Side-chain substitutions in a nanobody designed against an ACT domain-containing protein

The target is an ACT domain-containing protein from Spirosomataceae.

Target sequence: MSATHLTEHWLQTVYQVVGQERLAFVSDIAQAIQQDETCRLADLHFETDGVQVRGRLTIRTLDARHLFDIPRRLRAVRGVVSVKKV

Starting nanobody, numbered sequentially rather than by an antibody scheme: QVQLQESGGGLVQAGGSLRLSCAASGRTISTYDTGWFRQAPGKEREFVAAVDRSGDQTYNADSVKGRFTISRDNAKNTVSLQMNSLKPEDTAVYYCAAWPPPGSSSSDEDYWGQGTQVTVSS

The two are predicted to dock like this:
Amino acid sequence: MSATHLTEHWLQTVYQVVGQERLAFVSDIAQAIQQDETCRLADLHFETDGVQVRGRLTIRTLDARHLFDIPRRLRAVRGVVSVKKV
Amino acid sequence: QVQLQESGGGLVQAGGSLRLSCAASGRTISTYDTGWFRQAPGKEREFVAAVDRSGDQTYNADSVKGRFTISRDNAKNTVSLQMNSLKPEDTAVYYCAAWPPPGSSSSDEDYWGQGTQVTVSS
């Protein structure tokens, strides 16, 4: 059998993220997700009103270990106010 | 080391329910994320559901969303899968698994159970 945490098919999760507007916020979010080769952003959609940034991320992984690590990574980005799994 | 043993499989009519249980022995799995996989004859192993080490976060594969519920009881060193609204395509051998979260110490190994057969007849 393959390693337990590796899967044959992409597992997909969607998160809603709210944060404080700042330069590089979105790029920092993207970087937090794409730290390793088994985790990929499939879609990224953010809007700002100049004070808050609000968005939605679709993330795919072949590694079940990332299912629970992703919200921790997102919450660690400076300025993130909330992360909710959809 | 850790040994995982599934139970609760069997034959059930479509629309029915089963509850699978996975008992861990040897030592606690409270520091492991855990889950269920399944494999039907002639098909690749398929991820079914996972629950984190605390029991607070769960993930279900799209094919079982709304029908299956994974849970764990760290005091009893067990993981369970409640399967409702079963369909013939759920027929498979179901395996319990445990793996260390990313960044946990070490060289902790992944663990698999030996599997329990679930057969759903129409």
């Amino acid at each position: 059998m393959s390693a337990t945490h590796l899967t044959e098919h992409w597992l997909q999760t969607v998160y809603q993220v709210v944060g404080q507007e700042r330069l590089a916020f979105v790029s920092d979010i993207a970087q937090a997700i794409q730290q390793d080769e088994t985790c990929r952003l499939a879609d990224l959609h953010f809007e700002t009103d100049g004070v808050q940034v609000r968005g939605r991320l679709t993330i795919r992984t072949l590694d079940a270990r990332h299912l629970f690590d992703i919200p921790r990574r997102l919450r660690a980005v400076r300025g993130v106010v909330s992360v909710k799994k959809v | 080391q850790v040994q995982l043993q599934e139970s609760g499989g069997g034959l059930v009519q479509a629309g029915g329910s089963l509850r699978l249980s996975c008992a861990a022995s040897g030592r606690t799995i409270s520091t492991y994320d855990t889950g269920w996989f399944r494999q039907a004859p002639g098909k690749e192993r398929e991820f079914v559901a996972a629950v984190d080490r605390s029991g607070d976060q769960t993930y279900n594969a799209d094919s079982v969303k709304g029908r299956f519920t994974i849970s764990r009881d760290n005091a009893k060193n067990t993981v369970s899968l409640q399967m409702n609204s079963l369909k013939p395509e759920d027929t498979a051998v179901y395996y319990c698994a445990a793996w260390p979260p990313p960044g946990s110490s070490s060289s902790d190994e992944d663990y698999w159970g030996q599997g329990t057969q679930v057969t759903v007849s129409s």

All structures and outcomes described here are computed predictions, and none has been checked by experiment.

Trial 1. Val51Trp/Gln57Val changes CDR2 of the starting design, which serves as the first reference. The nanobody's Val51 only grazes Phe68, an aromatic residue on a target helix, while Gln57 packs against it. The predicted effect is negative, and the variant has no reliably placed binding pose. Tryptophan may be too bulky for position 51, or the short, branched valine may be a poor replacement for a polar side chain at 57, but the two effects cannot be separated.

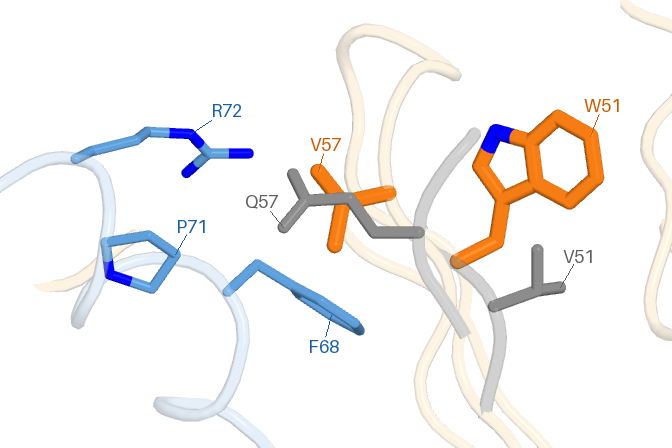
Val51Trp/Gln57Val near the target's Phe68, Pro71 and Arg72, with old side chains in gray, new ones in orange and target residues in blue. The close-ups each come from a single predicted structure, whose polar contacts are dashed; only those that persist from model to model count as bonds in the text.

Trial 2. Ala50Leu enlarges a small CDR2 side chain that rests on the target's Phe68. The modelled interaction is essentially unchanged in strength, so the reference stays. Leu50 reaches the target's Ala64 as well as Phe68, and the pose shifts. The nanobody's Asp33 gains a salt bridge to Arg72 but approaches the like-charged Asp69, and its framework Phe37 meets Arg65. Meanwhile its Phe47 leaves the target's Leu67, and its Tyr59 loses both packing and a hydrogen bond with Gln12. The gains and losses appear to cancel.

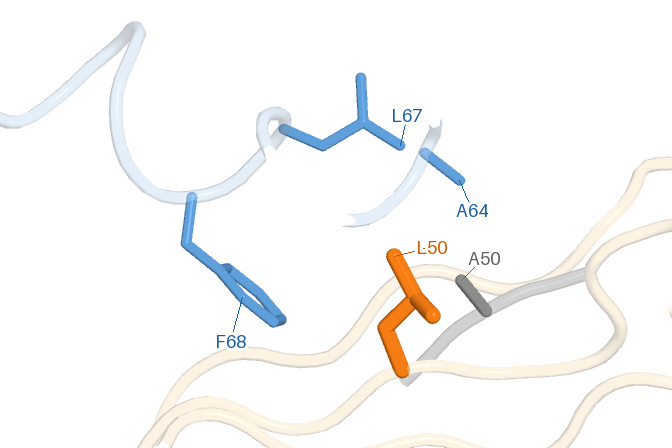
Ala50Leu beside the target's Ala64, Leu67 and Phe68.

Trial 3. Thr58Tyr/Tyr111Gln alters CDR2 and CDR3. Thr58 hydrogen-bonds through its backbone to Lys85 on a target strand, whereas Tyr111 has no persistent contact with the target. The variant underperforms the reference in silico, and its position on the target is uncertain. A backbone bond does not require a particular side chain, so the contacts offer no direct explanation. Either substitution could disturb the shape of its own loop.

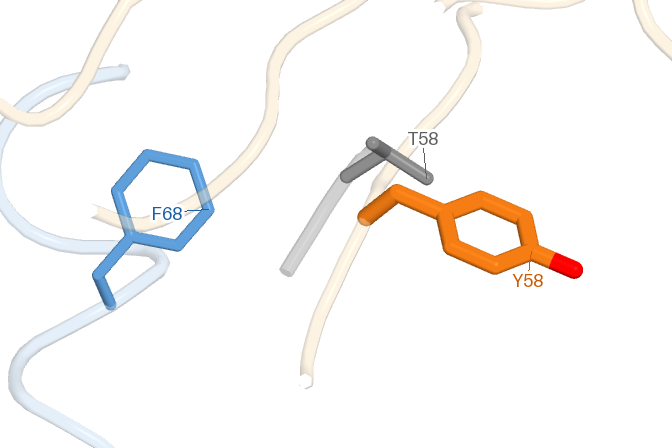
Thr58Tyr shown with the target's Phe68.

Trial 4. Ala50Trp/Thr58Asp replaces the CDR2 alanine lying against the target's Phe68 and the threonine whose backbone bonds to Lys85. The result is a predicted loss, with no dependable model of the complex. Since leucine at position 50 already shifts the pose, the much larger indole ring may not fit there. A contribution from the new charge at 58 cannot be excluded.

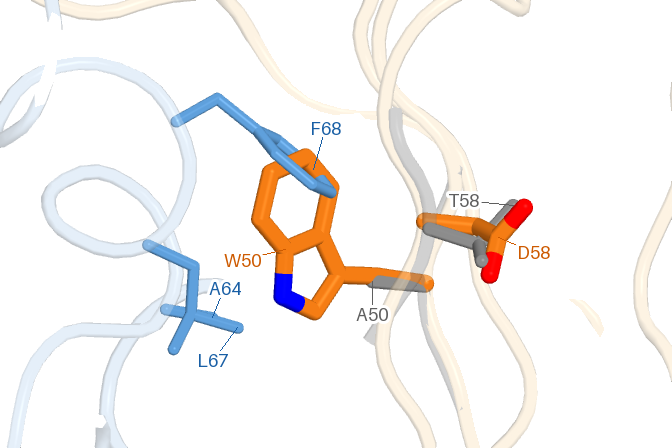
Ala50Trp/Thr58Asp laid onto the reference pose, with the target's Ala64, Leu67 and Phe68.

Trial 5. Ala50Val adds two methyl groups to the CDR2 side chain that contacts the target's Phe68. This substitution is predicted to improve binding, and the variant becomes the reference. Val50 still packs on Phe68. The nanobody's Asp33 forms a salt bridge with Arg72, at the price of lying near Asp69, and its Trp99 gains a hydrogen bond to the backbone of Arg65. Packing is lost between the nanobody's Phe47, Tyr59 and Trp99 and the target's Leu67, Gln12 and Ala64, respectively. The same salt bridge appears with leucine, so it is unlikely to be the whole explanation. Valine probably fills the space beside Phe68 better than alanine while demanding less room than leucine.

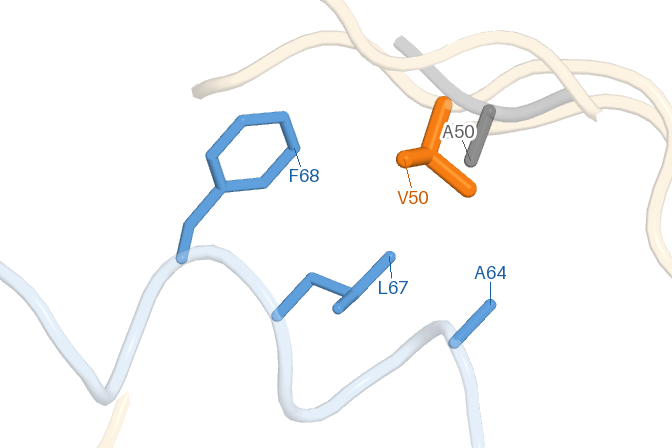
Ala50Val with the target's Ala64, Leu67 and Phe68.

Trial 6. Thr58Leu/Trp99Val places aliphatic residues in CDR2 and CDR3. In the current reference, Thr58 makes only marginal contact with the target's Phe68 and Lys85, while Trp99 packs on Arg65 and hydrogen-bonds to its backbone. The modelled interaction gets much weaker, and no convincing pose emerges. Valine has neither the broad ring of tryptophan nor its side-chain hydrogen-bond donor, which makes position 99 the likelier cause. However, every variant that replaces Thr58 has also lost ground, so the attribution is tentative.

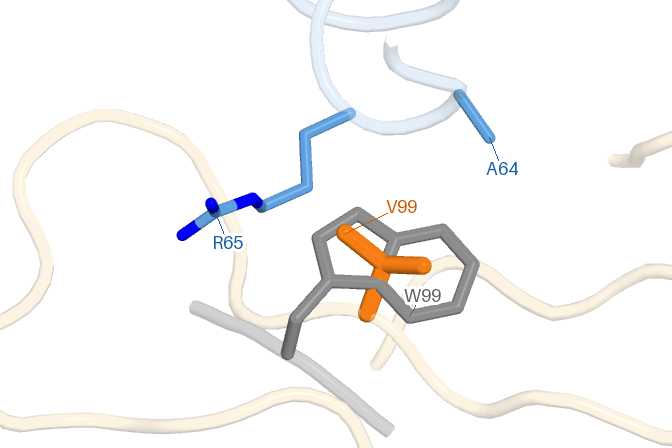
Trp99Val next to the target's Ala64 and Arg65.

Trial 7. Arg53Lys exchanges one basic residue for another in CDR2, where Arg53 sits close to the like-charged Arg72 of the target. The predicted effect is neutral, and the reference is retained. Lys53 makes only glancing contact with Arg72. It keeps the positive charge and adds no favorable interaction, which may be why the exchange matters so little.

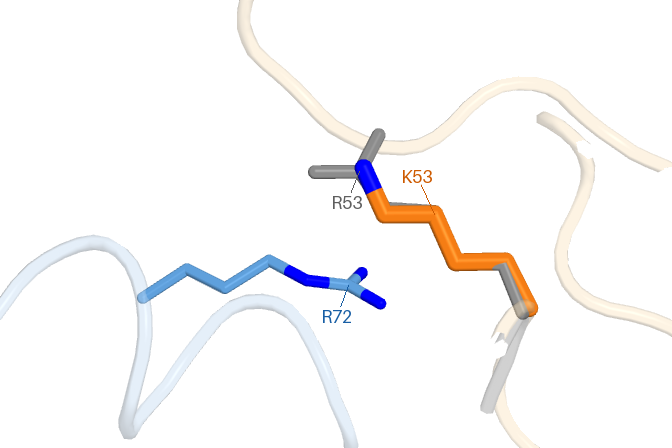
Arg53Lys alongside the target's Arg72.

Trial 8. Asp110Asn converts a CDR3 carboxylate, which forms a salt bridge with the target's Arg65, into an amide. A large predicted loss follows, and the nanobody can no longer be placed with confidence. Asparagine is nearly the same size and shape as aspartate, so this single substitution points to the charge itself. The ion pair probably helps anchor CDR3 on the target helix.

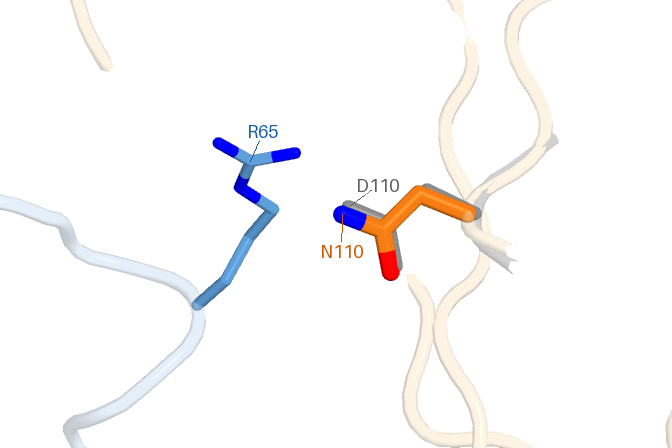
Asp110Asn laid onto the reference pose, with the target's Arg65.

Trial 9. Asp33Phe introduces an aromatic ring into CDR1. Asp33 packs on the target's Phe68 and pairs with Arg72, although it also lies near the acidic Asp69. The substitution is predicted to impair binding severely, leaving the pose unresolved. Phenylalanine could in principle stack with Phe68 and remove the repulsion from Asp69, but losing the salt bridge seems to outweigh any such benefit. Its bulk may add to the cost.

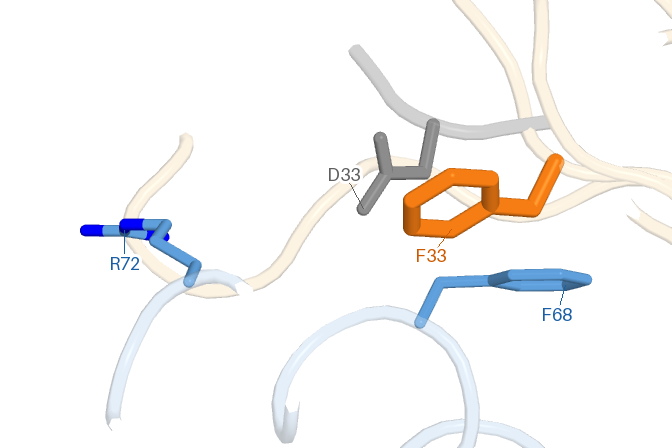
Asp33Phe with the target's Phe68 and Arg72.

Trial 10. Asp52Leu makes a CDR2 residue hydrophobic at a point where it packs on the target's Phe68. The predicted effect is strongly negative, with no trustworthy pose. Packing alone does not account for this, since leucine would ordinarily suit an aromatic neighbor. The aspartate may support the CDR2 turn or complement the positive charge around the target's Arg72, although it shows no salt bridge to the target.

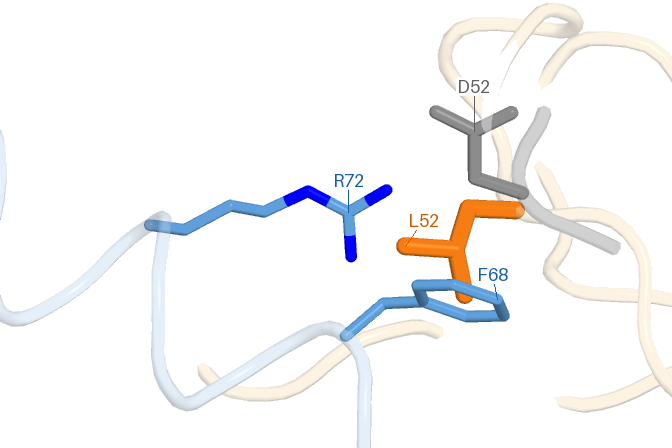
Asp52Leu laid onto the reference pose, with the target's Phe68 and Arg72.

Trial 11. Gln57Ile/Tyr59Leu changes two CDR2 residues. Gln57 lies against the target's Phe68, and Tyr59 spans Thr13 and Lys85 on the strands and Leu67 on the helix. In silico, the variant underperforms by a wide margin and lacks a well-defined pose. Leucine probably cannot cover the surface that the tyrosine ring does, and it has no hydroxyl for polar partners. Isoleucine at 57 may share responsibility, as the variant with the similarly branched valine there also shows a predicted loss.

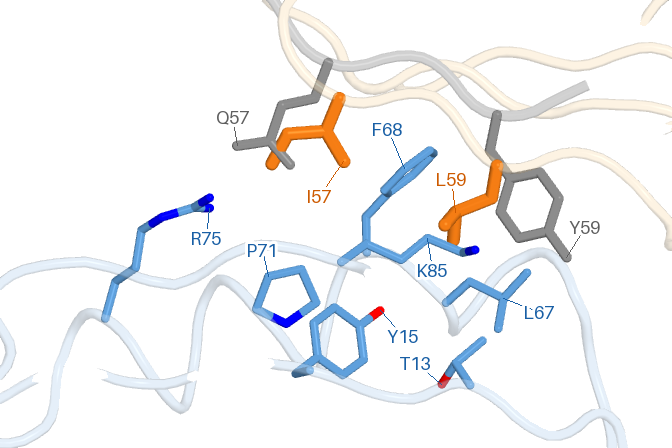
Gln57Ile/Tyr59Leu among the target's Thr13, Tyr15, Leu67, Phe68 and Lys85.

Trial 12. Pro102Lys puts a long, basic side chain in place of a CDR3 proline that packs on the target's Asp69. The modelled interaction gets stronger, and this variant is carried forward as the reference. Lys102 forms a salt bridge with Asp36 in a target loop, keeps the packing on Asp69 and hydrogen-bonds to that residue through its own backbone. Lysine likely helps in two ways: its charge reaches an acidic partner, and its backbone has the NH group that proline lacks. These advantages appear to exceed the cost of approaching the target's Arg73.

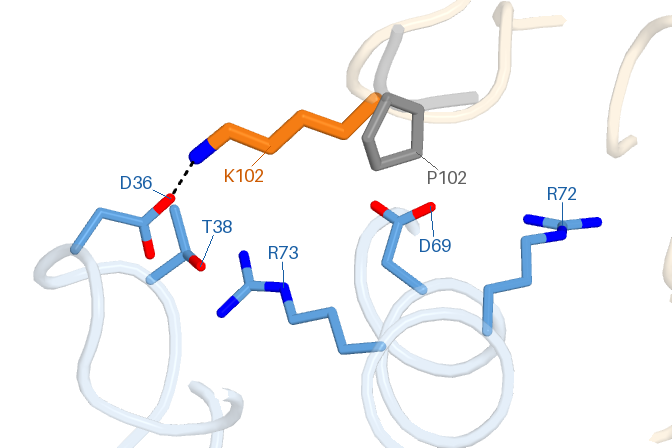
Pro102Lys with the target's Asp36, Thr38, Asp69, Arg72 and Arg73.

Trial 13. Asp33Ile places a branched aliphatic residue in CDR1, where the aspartate still touches the target's Phe68, neighbors Asp69 and pairs with Arg72. Binding is predicted to be greatly impaired, and the model settles on no clear pose. Isoleucine is smaller than phenylalanine yet also fares poorly, which suggests that the missing carboxylate matters more than the bulk of a ring.

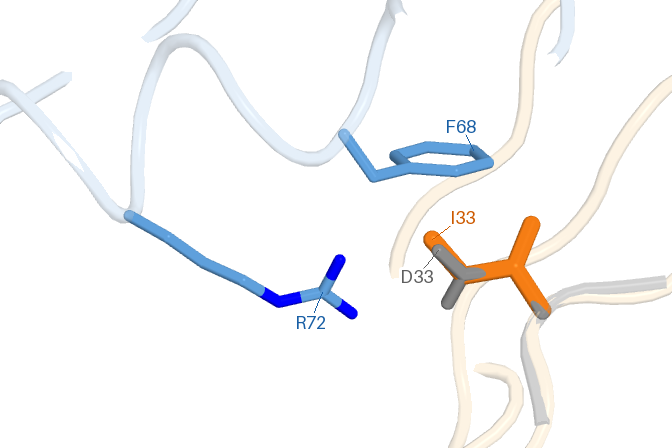
Asp33Ile laid onto the reference pose, with the target's Phe68 and Arg72.

Trial 14. Asp33Leu replaces the same CDR1 partner of the target's Phe68 and Arg72 with a side chain closer to aspartate in shape. The predicted loss is again large, and the placement of the nanobody is unreliable. Leucine branches at the same carbon as aspartate, so shape is an unlikely explanation. Together, the hydrophobic replacements imply that this site needs a polar group, most plausibly an acid facing Arg72.

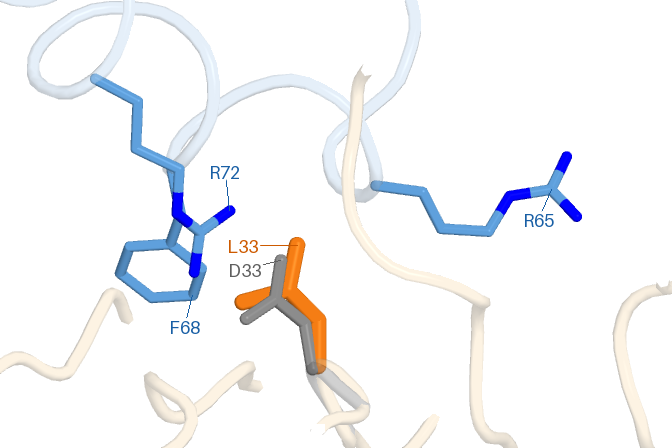
Asp33Leu laid onto the reference pose, with the target's Arg65, Phe68 and Arg72.

Trial 15. Arg53Leu/Gln57Asp removes a positive charge from CDR2 and adds a negative one. Arg53 lies near the target's Arg72, and Gln57 packs on Phe68. The variant outperforms the reference in silico and replaces it. Leu53 only brushes Arg72, while Asp57 keeps the Phe68 contact and forms a salt bridge with Lys85. The nanobody's Tyr59 also gains a hydrogen bond to the target's Thr13. Both substitutions suit a basic patch, one by removing repulsion and the other by adding attraction, but neither is tested alone, so the gain belongs to the pair.

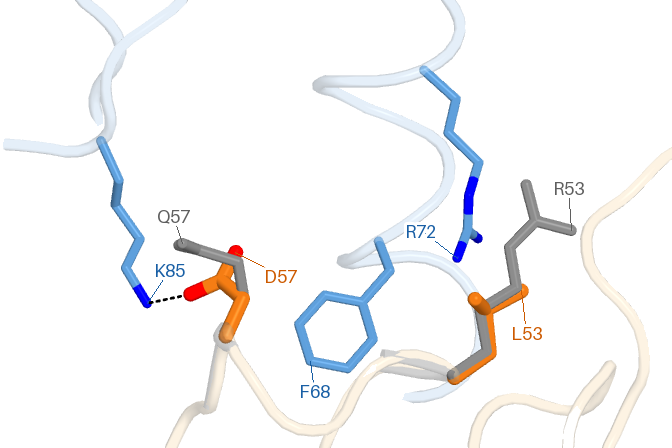
Arg53Leu/Gln57Asp with the target's Phe68, Arg72 and Lys85.

Trial 16. Asp52Phe sets an aromatic side chain at the CDR2 position where aspartate packs on the target's Phe68. The modelled interaction becomes far weaker, and no credible pose is obtained. As with leucine, the contacts do not reveal why. Both results are consistent with a need for a small polar or acidic residue here, despite the hydrophobic neighbor.

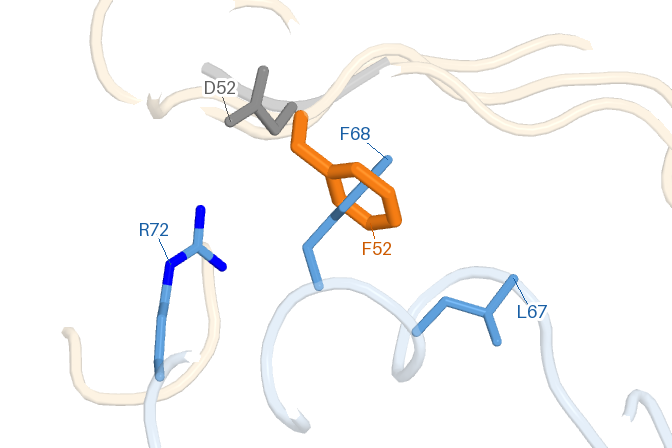
Asp52Phe laid onto the reference pose, with the target's Leu67, Phe68 and Arg72.

The best design overall is the reference from trial 15, which carries Ala50Val/Arg53Leu/Gln57Asp/Pro102Lys. It shows a large predicted gain over the starting nanobody, and its interface is modelled with confidence.

Final sequence: QVQLQESGGGLVQAGGSLRLSCAASGRTISTYDTGWFRQAPGKEREFVAVVDLSGDDTYNADSVKGRFTISRDNAKNTVSLQMNSLKPEDTAVYYCAAWPPKGSSSSDEDYWGQGTQVTVSS

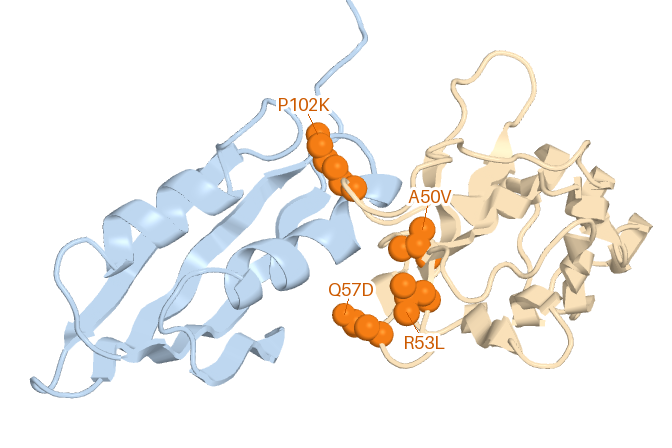
The whole final complex, with the target in pale blue, the nanobody in pale orange and side chains that differ from the start as orange spheres.

The predictions favor a binder that packs closely around the target's Phe68 and matches the surrounding charges. The nanobody's Asp33, Val50, Asp52, Asp57 and Tyr59 all contact that ring, and at position 50 a compact hydrophobic residue does best. Aromatic side chains cover the adjoining surface: Tyr59 packs on the target's Leu67 and hydrogen-bonds to Thr13 and Tyr15, Trp99 and Phe37 lie against Arg65, and Phe47 meets Leu11 and Ala64. The favored ion pairs join the nanobody's Asp33 to Arg72, Asp110 to Arg65, Asp57 to Lys85 and Lys102 to Asp36. An uncharged residue at 53 is favored in combination with Asp57.

The predictions argue most clearly against hydrophobic replacements for the nanobody's Asp33 or Asp52 and against neutralizing Asp110. With less certainty, because the evidence comes from paired substitutions, they also disfavor tryptophan at 50 or 51, branched hydrophobic residues at 57, replacement of Thr58, and smaller aliphatic residues in place of Tyr59 or Trp99.